Side-chain substitutions in an antibody against a Nocardioides winged helix-turn-helix protein

The target was a winged helix-turn-helix domain-containing protein from Nocardioides, or possibly one domain of it. The binder was an antibody Fv.

Target sequence: MALTNGTRKRTPQTEFKPYIVALLQEVGGEQHVDDLFAELEARMEPILLPGDYETMPPQNEVRWRYNARWARKALVDDGLLMPPRRPGFWELTSEGRAIIVD

Starting Fv: VH: DVKLQESGGGLVQPGGSLKLSCAASGFKIGLEPFSWVRQTPEKRLEWVAYIDFDDGSTYYPDTVKGRFTISRDNAKNTLYLQMNSLKEDTAMYYCARFEMGEDNTIYMDVWGAGTTVTVSS VL: DIQMTQSPSSLSASLGGKVTITCKASQDIHGDLAWYQHKPGKGPRLLIHYGSILEPGIPSRFSGSGSGRDYSFSISNLEPEDIATYYCLQIFNSLTFGGGTKLEIK

The predicted pose of the binder on its target:
């Protein structure tokens, strides 16, 4: 465990990764972030934790959305999502379209 | 190597304008937020601009709101700070990248070496 | 807004010694505090995030601790390369730096 003796209050970003990939596969491989976030919250609600609903400075964005954006960065590094090329759109790579998500 | 390098500082008269650049190398921008932070002559550090992930929402403290504009050009892998109506803005200006660890903590991990802006009549 | 009070503003210590710098927040910041080293002509360098997590490549003689509103940063076995100004930063709500501590070695 990388944290101190306190309880973990936020869902690890690694938990977001399979949900993001599965959602993008279902909608045809790409989606605008506004629509993606609406669906992602509904799918992840059972595992979101109280800390995920805190705000992030300076923009006051809710933390789970912020963490999802970090999960996207990790997915790009993994070769499953495309680097940014259309404003606001998240896109699967060929590898991301092909993998099996449980 | 992940690096940031600021440029475009200089001497400017009160009421003038400058545009600062922050060139990124070793990674593609657009996947993480960035800030501009300045160090005043009194050695205080102050954030002055923030740009979010891919949607590009921007935020500013009241001291510079309406005068400063952060932007980025992903194709050039460069961030910018447009500074207008300069007044008590003499400082060393840094750009900084946000990062998140596997422990879900957030921090500014990569900073440039800075560029100096001097506002003098 | 959250205010950060960093103490002391300047510090003088002997090589091989130990120094401690503190930051106090105006409200609970839940450990969302980082420590930075800043040397002239260079950008700030991240030493510690989340109050106590040491960055890769930073010597173990640097440490941080604290919770709630009260945070401490220490350097043991001081070396000449430690001459710098040190800042805390809270990132719990907005971004607020402490006023800085200038470290000199005599």
């Amino acid at each position: 465990m990388a944290l101190t003796n306190g309880t973990r209050k936020r869902t690890p970003q690694t938990e977001f990764k399979p949900y993001i990939v599965a959602l993008l596969q279902e909608v045809g491989g790409e989606q605008h972030v506004d629509d993606l976030f609406a669906e992602l919250e509904a799918r992840m609600e059972p595992i979101l934790l109280p800390g995920d609903y805190e705000t992030m400075p300076p923009q006051n964005e809710v933390r789970w959305r912020y963490n999802a954006r970090w999960a996207r960065k990790a997915l790009v590094d993994d070769g499953l999502l495309m680097p940014p090329r259309r404003p606001g759109f998240w896109e699967l790579t060929s590898e991301g379209r092909a993998i099996i998500v449980d | 190597d992940v690096k940031l390098q600021e440029s475009g500082g200089g001497l400017v008269q009160p009421g003038g304008s400058l545009k600062l650049s922050c060139a990124a190398s070793g990674f593609k921008i657009g996947l993480e937020p960035f800030s501009w932070v300045r160090q005043t002559p009194e050695k205080r550090l102050e954030w002055v601009a923030y740009i979010d992930f891919d949607d590009g929402s921007t935020y500013y403290p009241d001291t510079v709101k309406g005068r400063f504009t952060i932007s980025r050009d992903n194709a050039k892998n460069t961030l910018y700070l447009q500074m207008n109506s300069l007044k008590e803005d003499t400082a060393m200006y840094y750009c900084a990248r946000f990062e998140m660890g596997e422990d879900n903590t957030i921090y500014m991990d990569v900073w440039g070496a800075g560029t100096t802006v001097t506002v003098s009549s | 807004d959250i205010q950060m009070t960093q103490s002391p503003s300047s510090l003088s210590a002997s090589l091989g010694g130990k120094v401690t710098i503190t930051c106090k927040a105006s409200q609970d910041i839940h450990g969302d505090l980082a420590w930075y080293q800043h040397k002239p002509g260079k950008g700030p360098r991240l030493l510690i995030h989340y109050g106590s997590i040491l960055e890769p490549g930073i010597p173990s003689r640097f440490s941080g601790s604290g919770s709630g509103r009260d945070y401490s940063f220490s350097i043991s076995n001081l070396e000449p390369e430690d001459i710098a100004t040190y800042y805390c930063l809270q990132i719990f709500n907005s971004l607020t730096f402490g006023g800085g501590t200038k470290l000199e070695i005599k």

The site centered on a helical stretch of the target from Arg63 to Asp77, where Tyr66 and Trp70 lay among basic side chains. Loops around Arg10, Pro58 and Pro84 bordered it. Numbering is sequential along each chain, and residues without a heavy-chain or light-chain label belong to the target. All structures and binding effects described here were computed, not measured in a laboratory. Each design was made from, and compared with, the best so far, termed the incumbent.

1. The first design combined heavy-chain L31V and F53Q. The leucine had rested against Arg72, Lys73, Val76 and Pro84, and the phenylalanine against Tyr66, Arg69 and Trp70. The design ranked far worse and could not be placed reliably on the target. Loss of nonpolar surface at either position may have been responsible.

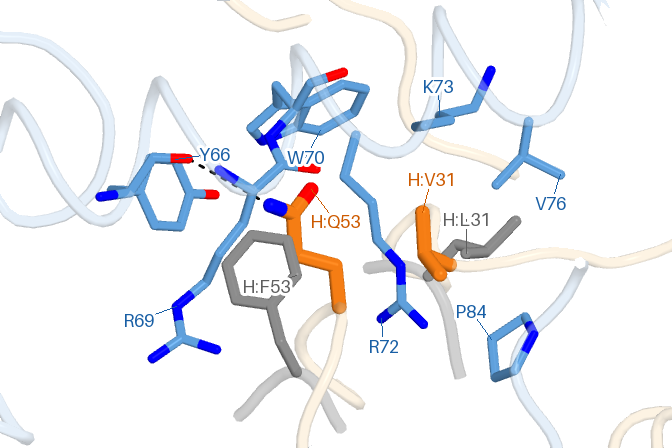
Heavy-chain L31V and F53Q near Tyr66, Trp70 and Val76, with old side chains gray, new ones orange and target residues blue. Dashes in these pictures mark polar contacts in a single prediction; the discussion ignores those that don't recur across predictions.

2. Heavy-chain G30D, F53P and D54E altered a glycine grazing Pro84, the same phenylalanine, and an aspartate paired with Arg72. The modelled interface deteriorated. The new aspartate reached Pro84 and the glutamate lay against Arg69 without the Arg72 salt bridge. The proline made no lasting contact, making the missing ring a plausible cause.

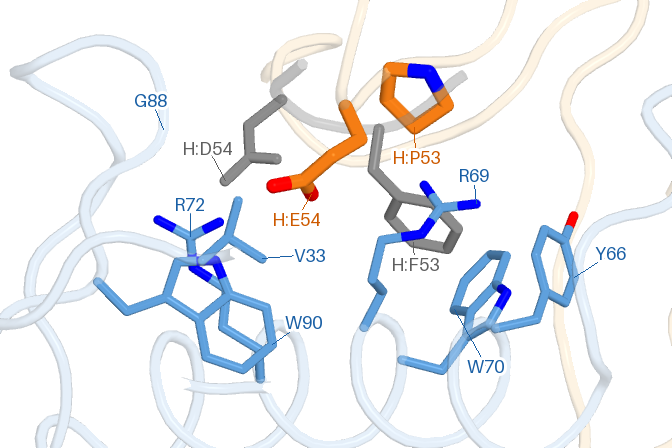
Heavy-chain F53P and D54E near Tyr66, Arg69, Trp70 and Arg72.

3. Heavy-chain G30Y, P33W and Y59F replaced the glycine near Pro84, a proline against Tyr66 and Trp70, and a tyrosine against Pro58 and Gln59. The ranking was essentially unchanged, and the incumbent stayed. The new tyrosine met Pro83 and the other two kept their partners, but heavy-chain Phe53 lost Tyr66, so gains and losses may have cancelled.

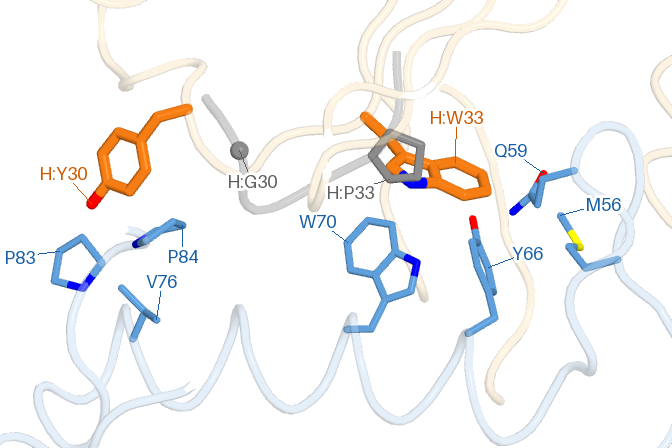
Heavy-chain G30Y and P33W near Tyr66, Trp70, Pro83 and Pro84.

4. Heavy-chain D52E lengthened an acidic side chain lying close to the like-charged Glu61. This design was predicted to bind more weakly. The glutamate hydrogen-bonded to Gln59 and touched Tyr66, apparent gains that left the result unexplained.

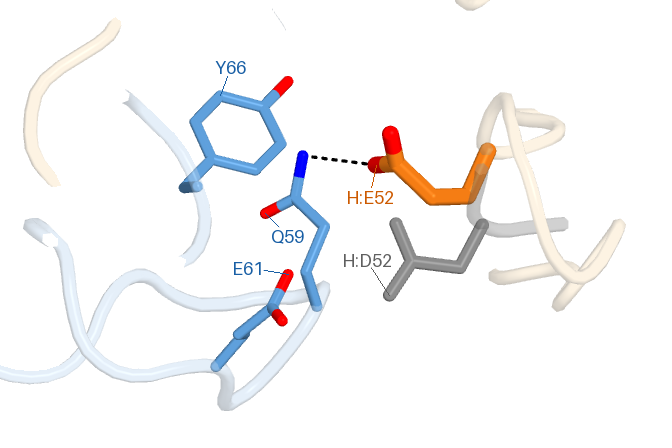
Heavy-chain D52E with Gln59, Glu61 and Tyr66.

5. Heavy-chain F53N removed the ring from Tyr66, Arg69 and Trp70, while light-chain S94N replaced a serine brushing Pro57 and Pro58. The ranking fell steeply, and no dependable binding position emerged. As in design 1, a polar amide probably suited the aromatic patch poorly, although neither design isolated that change.

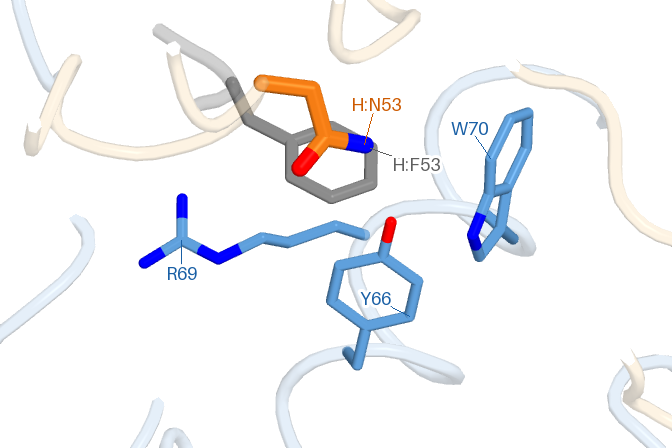
Heavy-chain F53N, overlaid on the incumbent's pose, beside Tyr66, Arg69 and Trp70.

6. Heavy-chain M100F replaced a methionine lying against Tyr66, Asn67 and Trp70, and light-chain F92W enlarged a residue just reaching Pro57. The pair ranked worse. The tryptophan met Arg8, Glu54 and Arg63, whereas the phenylalanine touched Gln13 and Trp70 but lost Tyr66 and Asn67. A rigid ring may have followed the helix surface less well than flexible methionine.

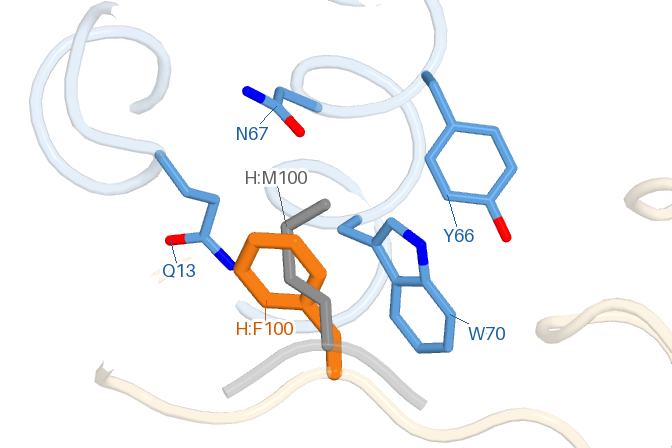
Heavy-chain M100F with Gln13, Tyr66, Asn67 and Trp70.

7. Three heavy-chain substitutions came together: L31W at the leucine beside Val76 and Pro84, D54E at the aspartate paired with Arg72, and N104G at an asparagine hydrogen-bonded to Arg10, Thr11 and Gln13. The modelled interface improved, and this design became the incumbent. The tryptophan covered Lys73, Val76 and Pro84, the glutamate held Arg72 while reaching Pro84, and the glycine kept only the backbone bond to Arg10. The light chain also gained hydrogen bonds to Glu54 and Arg63. Greater bulk and reach may have helped, but the credit could not be divided.

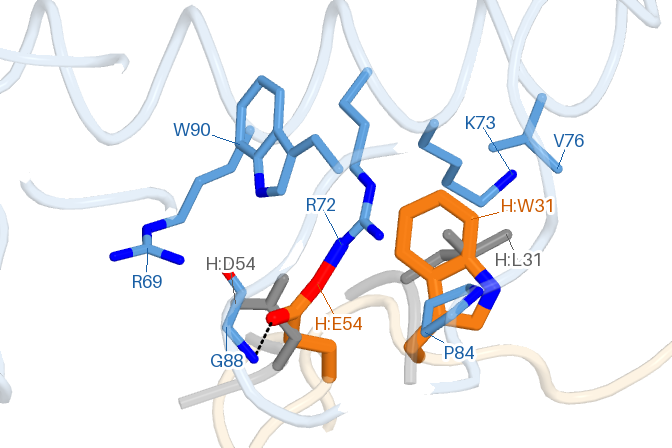
Heavy-chain L31W and D54E near Arg72, Lys73, Val76 and Pro84.

8. Light-chain S94T added a methyl group to a serine at the edge of Pro57. Weaker binding was predicted. The threonine remained marginal, and light-chain Ile91 lost its backbone hydrogen bond to Arg63, suggesting that the branched side chain had shifted the loop.

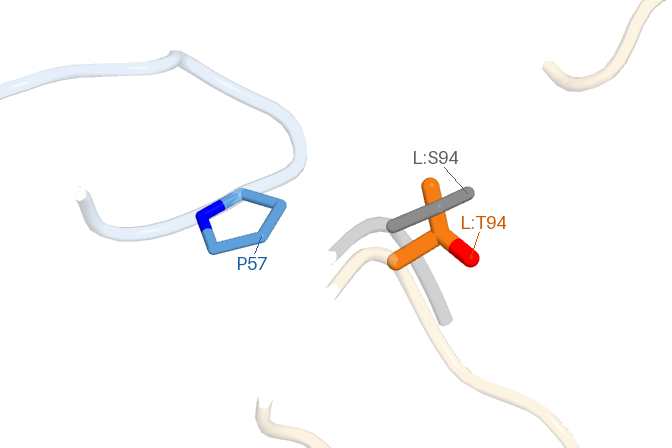
Light-chain S94T beside Pro57.

9. Heavy-chain Y59N and F98K replaced the tyrosine against Pro58 and Gln59 and a phenylalanine skimming Trp70. The design ranked worse. Both new residues made only faint contact, and heavy-chain Trp47 and Tyr50 lost Pro58, the latter also losing its bond to Tyr66. The aromatic cluster around Pro58 appeared to loosen, and a lysine may also have been unwelcome near this basic helix.

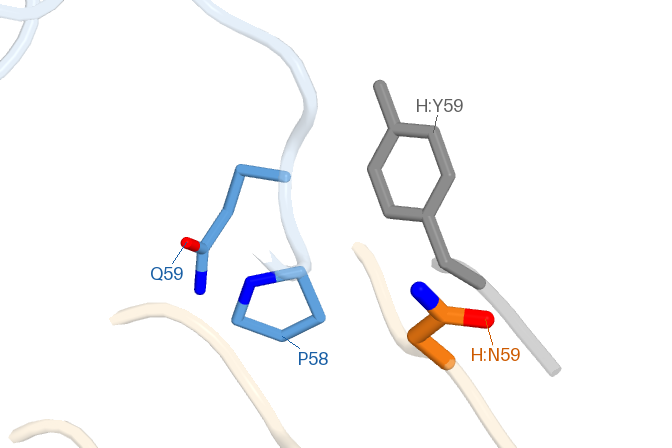
Heavy-chain Y59N with Pro58 and Gln59.

10. Heavy-chain Y50G and F53M accompanied light-chain F92V. The tyrosine had touched Pro58 and Gln59 and hydrogen-bonded to Tyr66, the heavy-chain phenylalanine had lain on the helix, and the light-chain one had been peripheral. The modelled interface deteriorated. The glycine made no stable contact, the methionine kept Arg69 and Trp70 but not Tyr66, and the valine only grazed Pro57. Reduced coverage of Tyr66 was one likely cost.

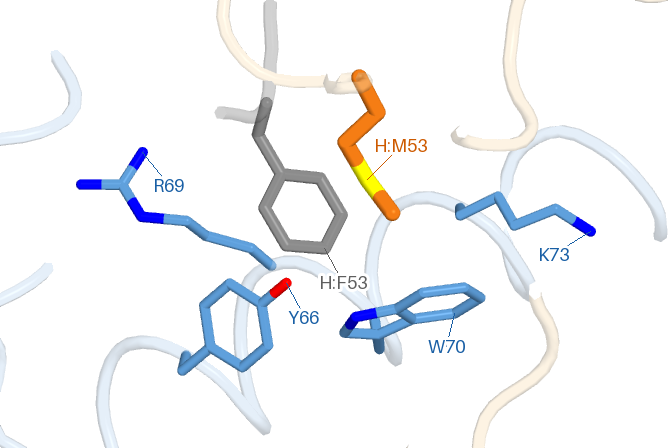
Heavy-chain F53M near Tyr66, Arg69 and Trp70.

11. Light-chain H30Y replaced a histidine hydrogen-bonded to Glu54. The design was predicted to bind more weakly. The tyrosine lay against Arg8 instead, which apparently did not make up for the lost polar contact.

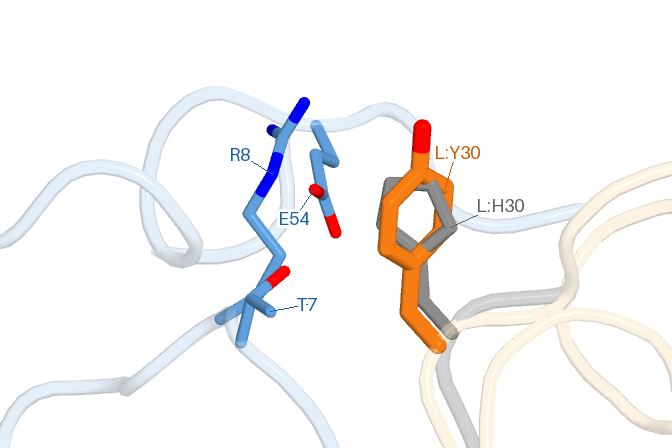
Light-chain H30Y with Arg8 and Glu54.

12. Heavy-chain F98L exchanged the ring at the margin of Trp70 for a smaller aliphatic group. Tighter binding was predicted, and the substitution was carried forward. The leucine itself remained marginal, but heavy-chain Glu99 now rested on Trp70, and heavy-chain Glu102 hydrogen-bonded to the backbone of Gln13 and Thr14. The benefit was probably indirect, with a smaller nonpolar residue letting CDR-H3 settle.

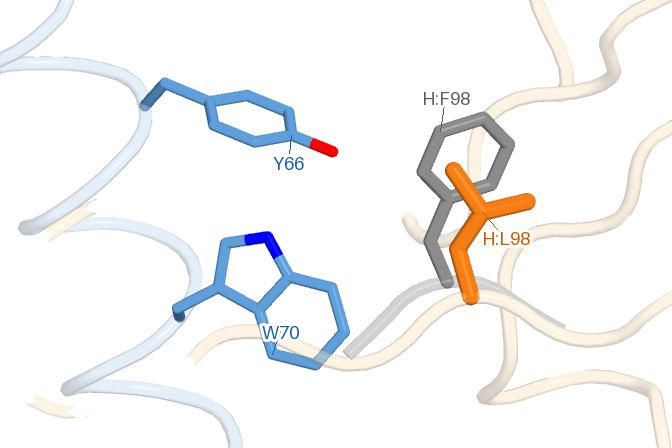
Heavy-chain F98L near Tyr66 and Trp70.

13. Heavy-chain G104N and T105M were combined with light-chain I91L. The glycine and isoleucine had both made backbone hydrogen bonds to Arg63, while the threonine had brushed Arg10. The result ranked worse. The asparagine regained its bonds to Arg10, Thr11 and Gln13, and the other two residues made little contact. Both bonds to Arg63 disappeared, as did contacts of neighboring CDR-H3 residues, perhaps outweighing the gain.

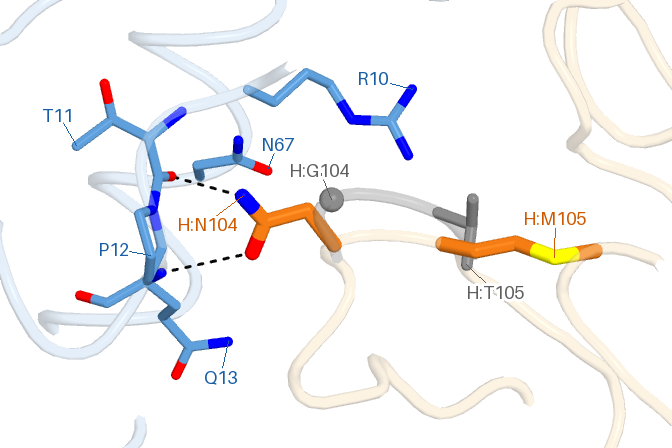
Heavy-chain G104N and T105M near Arg10, Thr11 and Gln13.

14. Heavy-chain E54D shortened a glutamate that now lay against Arg69 and formed salt bridges with it and Arg72. The modelled interface deteriorated. The aspartate kept the salt bridges but lost the packing against Arg69, and CDR-H3 lost hydrogen bonds to Gln13 and Arg63. With charge unchanged, the extra methylene of glutamate seemed to matter.

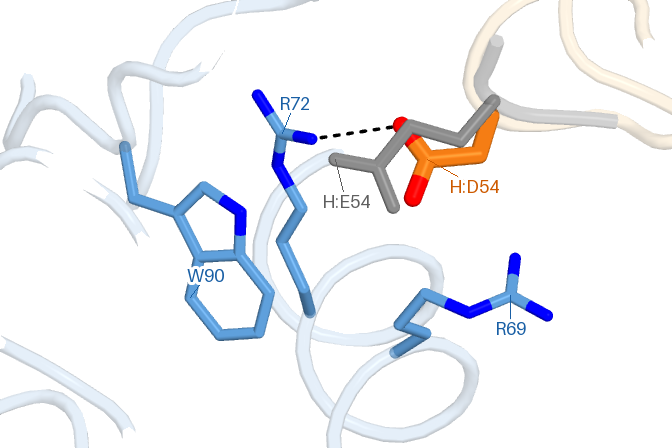
Heavy-chain E54D with Arg69 and Arg72.

15. Heavy-chain F53D put an acid in place of the ring spanning Tyr66, Arg69, Trp70 and Lys73. This design was predicted to bind more weakly. The aspartate formed salt bridges with Arg69 and Lys73 but left both aromatic residues, and heavy-chain Glu32 lost its own bridge to Lys73. Made alone, the substitution suggested that charge pairing could not replace the ring's packing.

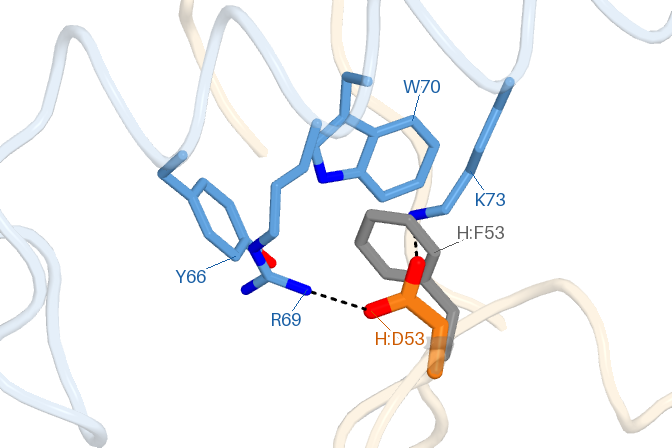
Heavy-chain F53D with Tyr66, Arg69, Trp70 and Lys73.

16. Heavy-chain F53G deleted that ring, and light-chain F92Y added a hydroxyl to a residue touching Glu54 and backbone-bonded to Arg63. The combination ranked worse. The tyrosine hydrogen-bonded to Glu54, though without the Arg63 bond, while the glycine lost contact with the helix, the more probable source of the decline.

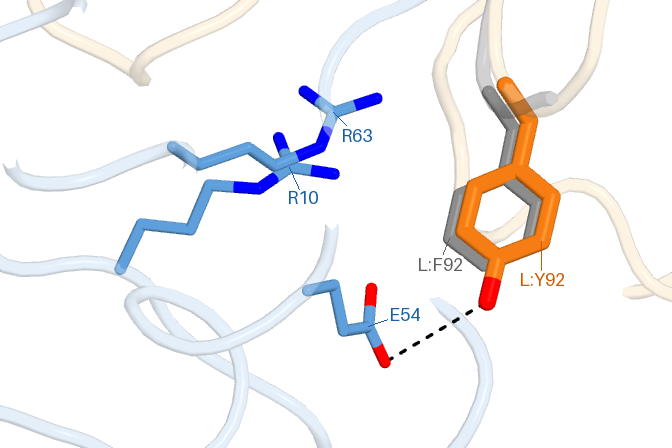
Light-chain F92Y near Glu54 and Arg63.

17. Heavy-chain Y50L and F53Y were joined by light-chain G51W. The tyrosine had touched Pro58 and bonded to Tyr66, the phenylalanine had spanned the helix, and the glycine had made no regular contact. The modelled interface deteriorated. The tryptophan reached Leu3, but the leucine kept only Pro58, and the new tyrosine engaged Arg69 and Lys73 instead of Tyr66 and Trp70. Uncovering those aromatic residues probably contributed.

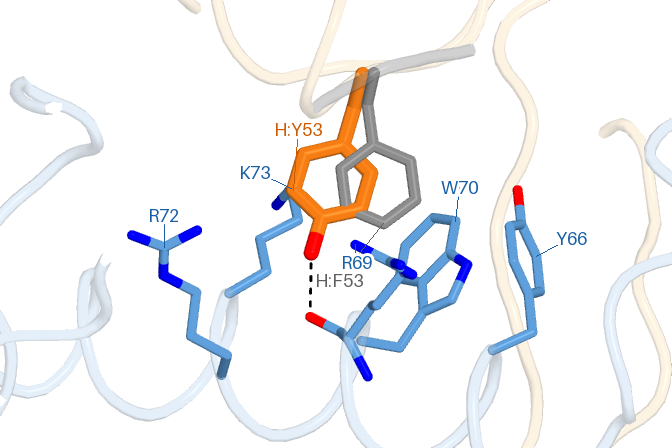
Heavy-chain F53Y with Tyr66, Arg69, Trp70 and Lys73.

18. Heavy-chain I106L changed an isoleucine against Met56 and Tyr66, and light-chain F92Y again altered the phenylalanine beside Glu54 and Arg63. The design was predicted to bind more tightly and became the incumbent. The leucine kept its partners and added Trp70, while the tyrosine hydrogen-bonded to Glu54 and retained the backbone bond to Arg63. Either gain may have outweighed the contacts lost nearby, including that of light-chain Ile91 with Arg63, but neither substitution was tested alone.

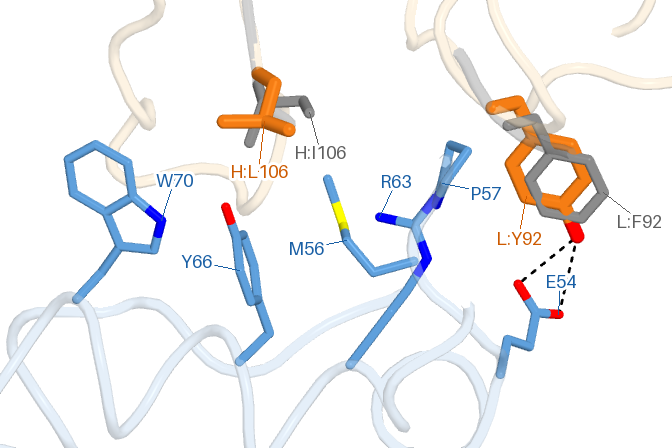
Heavy-chain I106L and light-chain F92Y with Glu54, Met56, Arg63, Tyr66 and Trp70.

Design 18 was the best overall and ranked far better than the start, with a confidently predicted interface. It carried heavy-chain L31W, D54E, F98L, N104G and I106L, and light-chain F92Y.

Final Fv: VH: DVKLQESGGGLVQPGGSLKLSCAASGFKIGWEPFSWVRQTPEKRLEWVAYIDFEDGSTYYPDTVKGRFTISRDNAKNTLYLQMNSLKEDTAMYYCARLEMGEDGTLYMDVWGAGTTVTVSS VL: DIQMTQSPSSLSASLGGKVTITCKASQDIHGDLAWYQHKPGKGPRLLIHYGSILEPGIPSRFSGSGSGRDYSFSISNLEPEDIATYYCLQIYNSLTFGGGTKLEIK

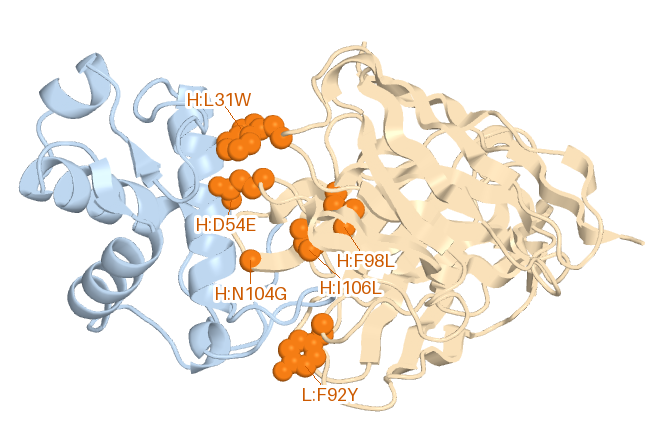
The final complex, with the target pale blue, the binder pale orange and side chains differing from the start as orange spheres.

The predictions favored nonpolar coverage of Tyr66 and Trp70, supplied by heavy-chain Phe53, Met100 and Leu106. Heavy-chain Trp31 covered Val76 and Pro84, and heavy-chain Trp47, Tyr50 and Tyr59 surrounded Pro58 with aromatic rings. Around this core, the preferred designs met basic residues with acids: heavy-chain Glu54, rather than aspartate, for Arg69 and Arg72, heavy-chain Glu32 for Lys73, and light-chain Asp32 for Arg10 and Arg63. They also offered the target's Glu54 a hydrogen-bond donor, such as light-chain Tyr92, and had leucine at heavy-chain position 98 and glycine at 104.

The predictions argued against replacing heavy-chain Phe53, since every design that did so ranked worse, although only aspartate was tried alone. They also disfavored designs lacking a ring at heavy-chain position 50 or 59, and the larger side chains tried at heavy-chain 52 and light-chain 30 and 94. New contacts at the rim did not rescue designs that gave up packing on Tyr66 and Trp70.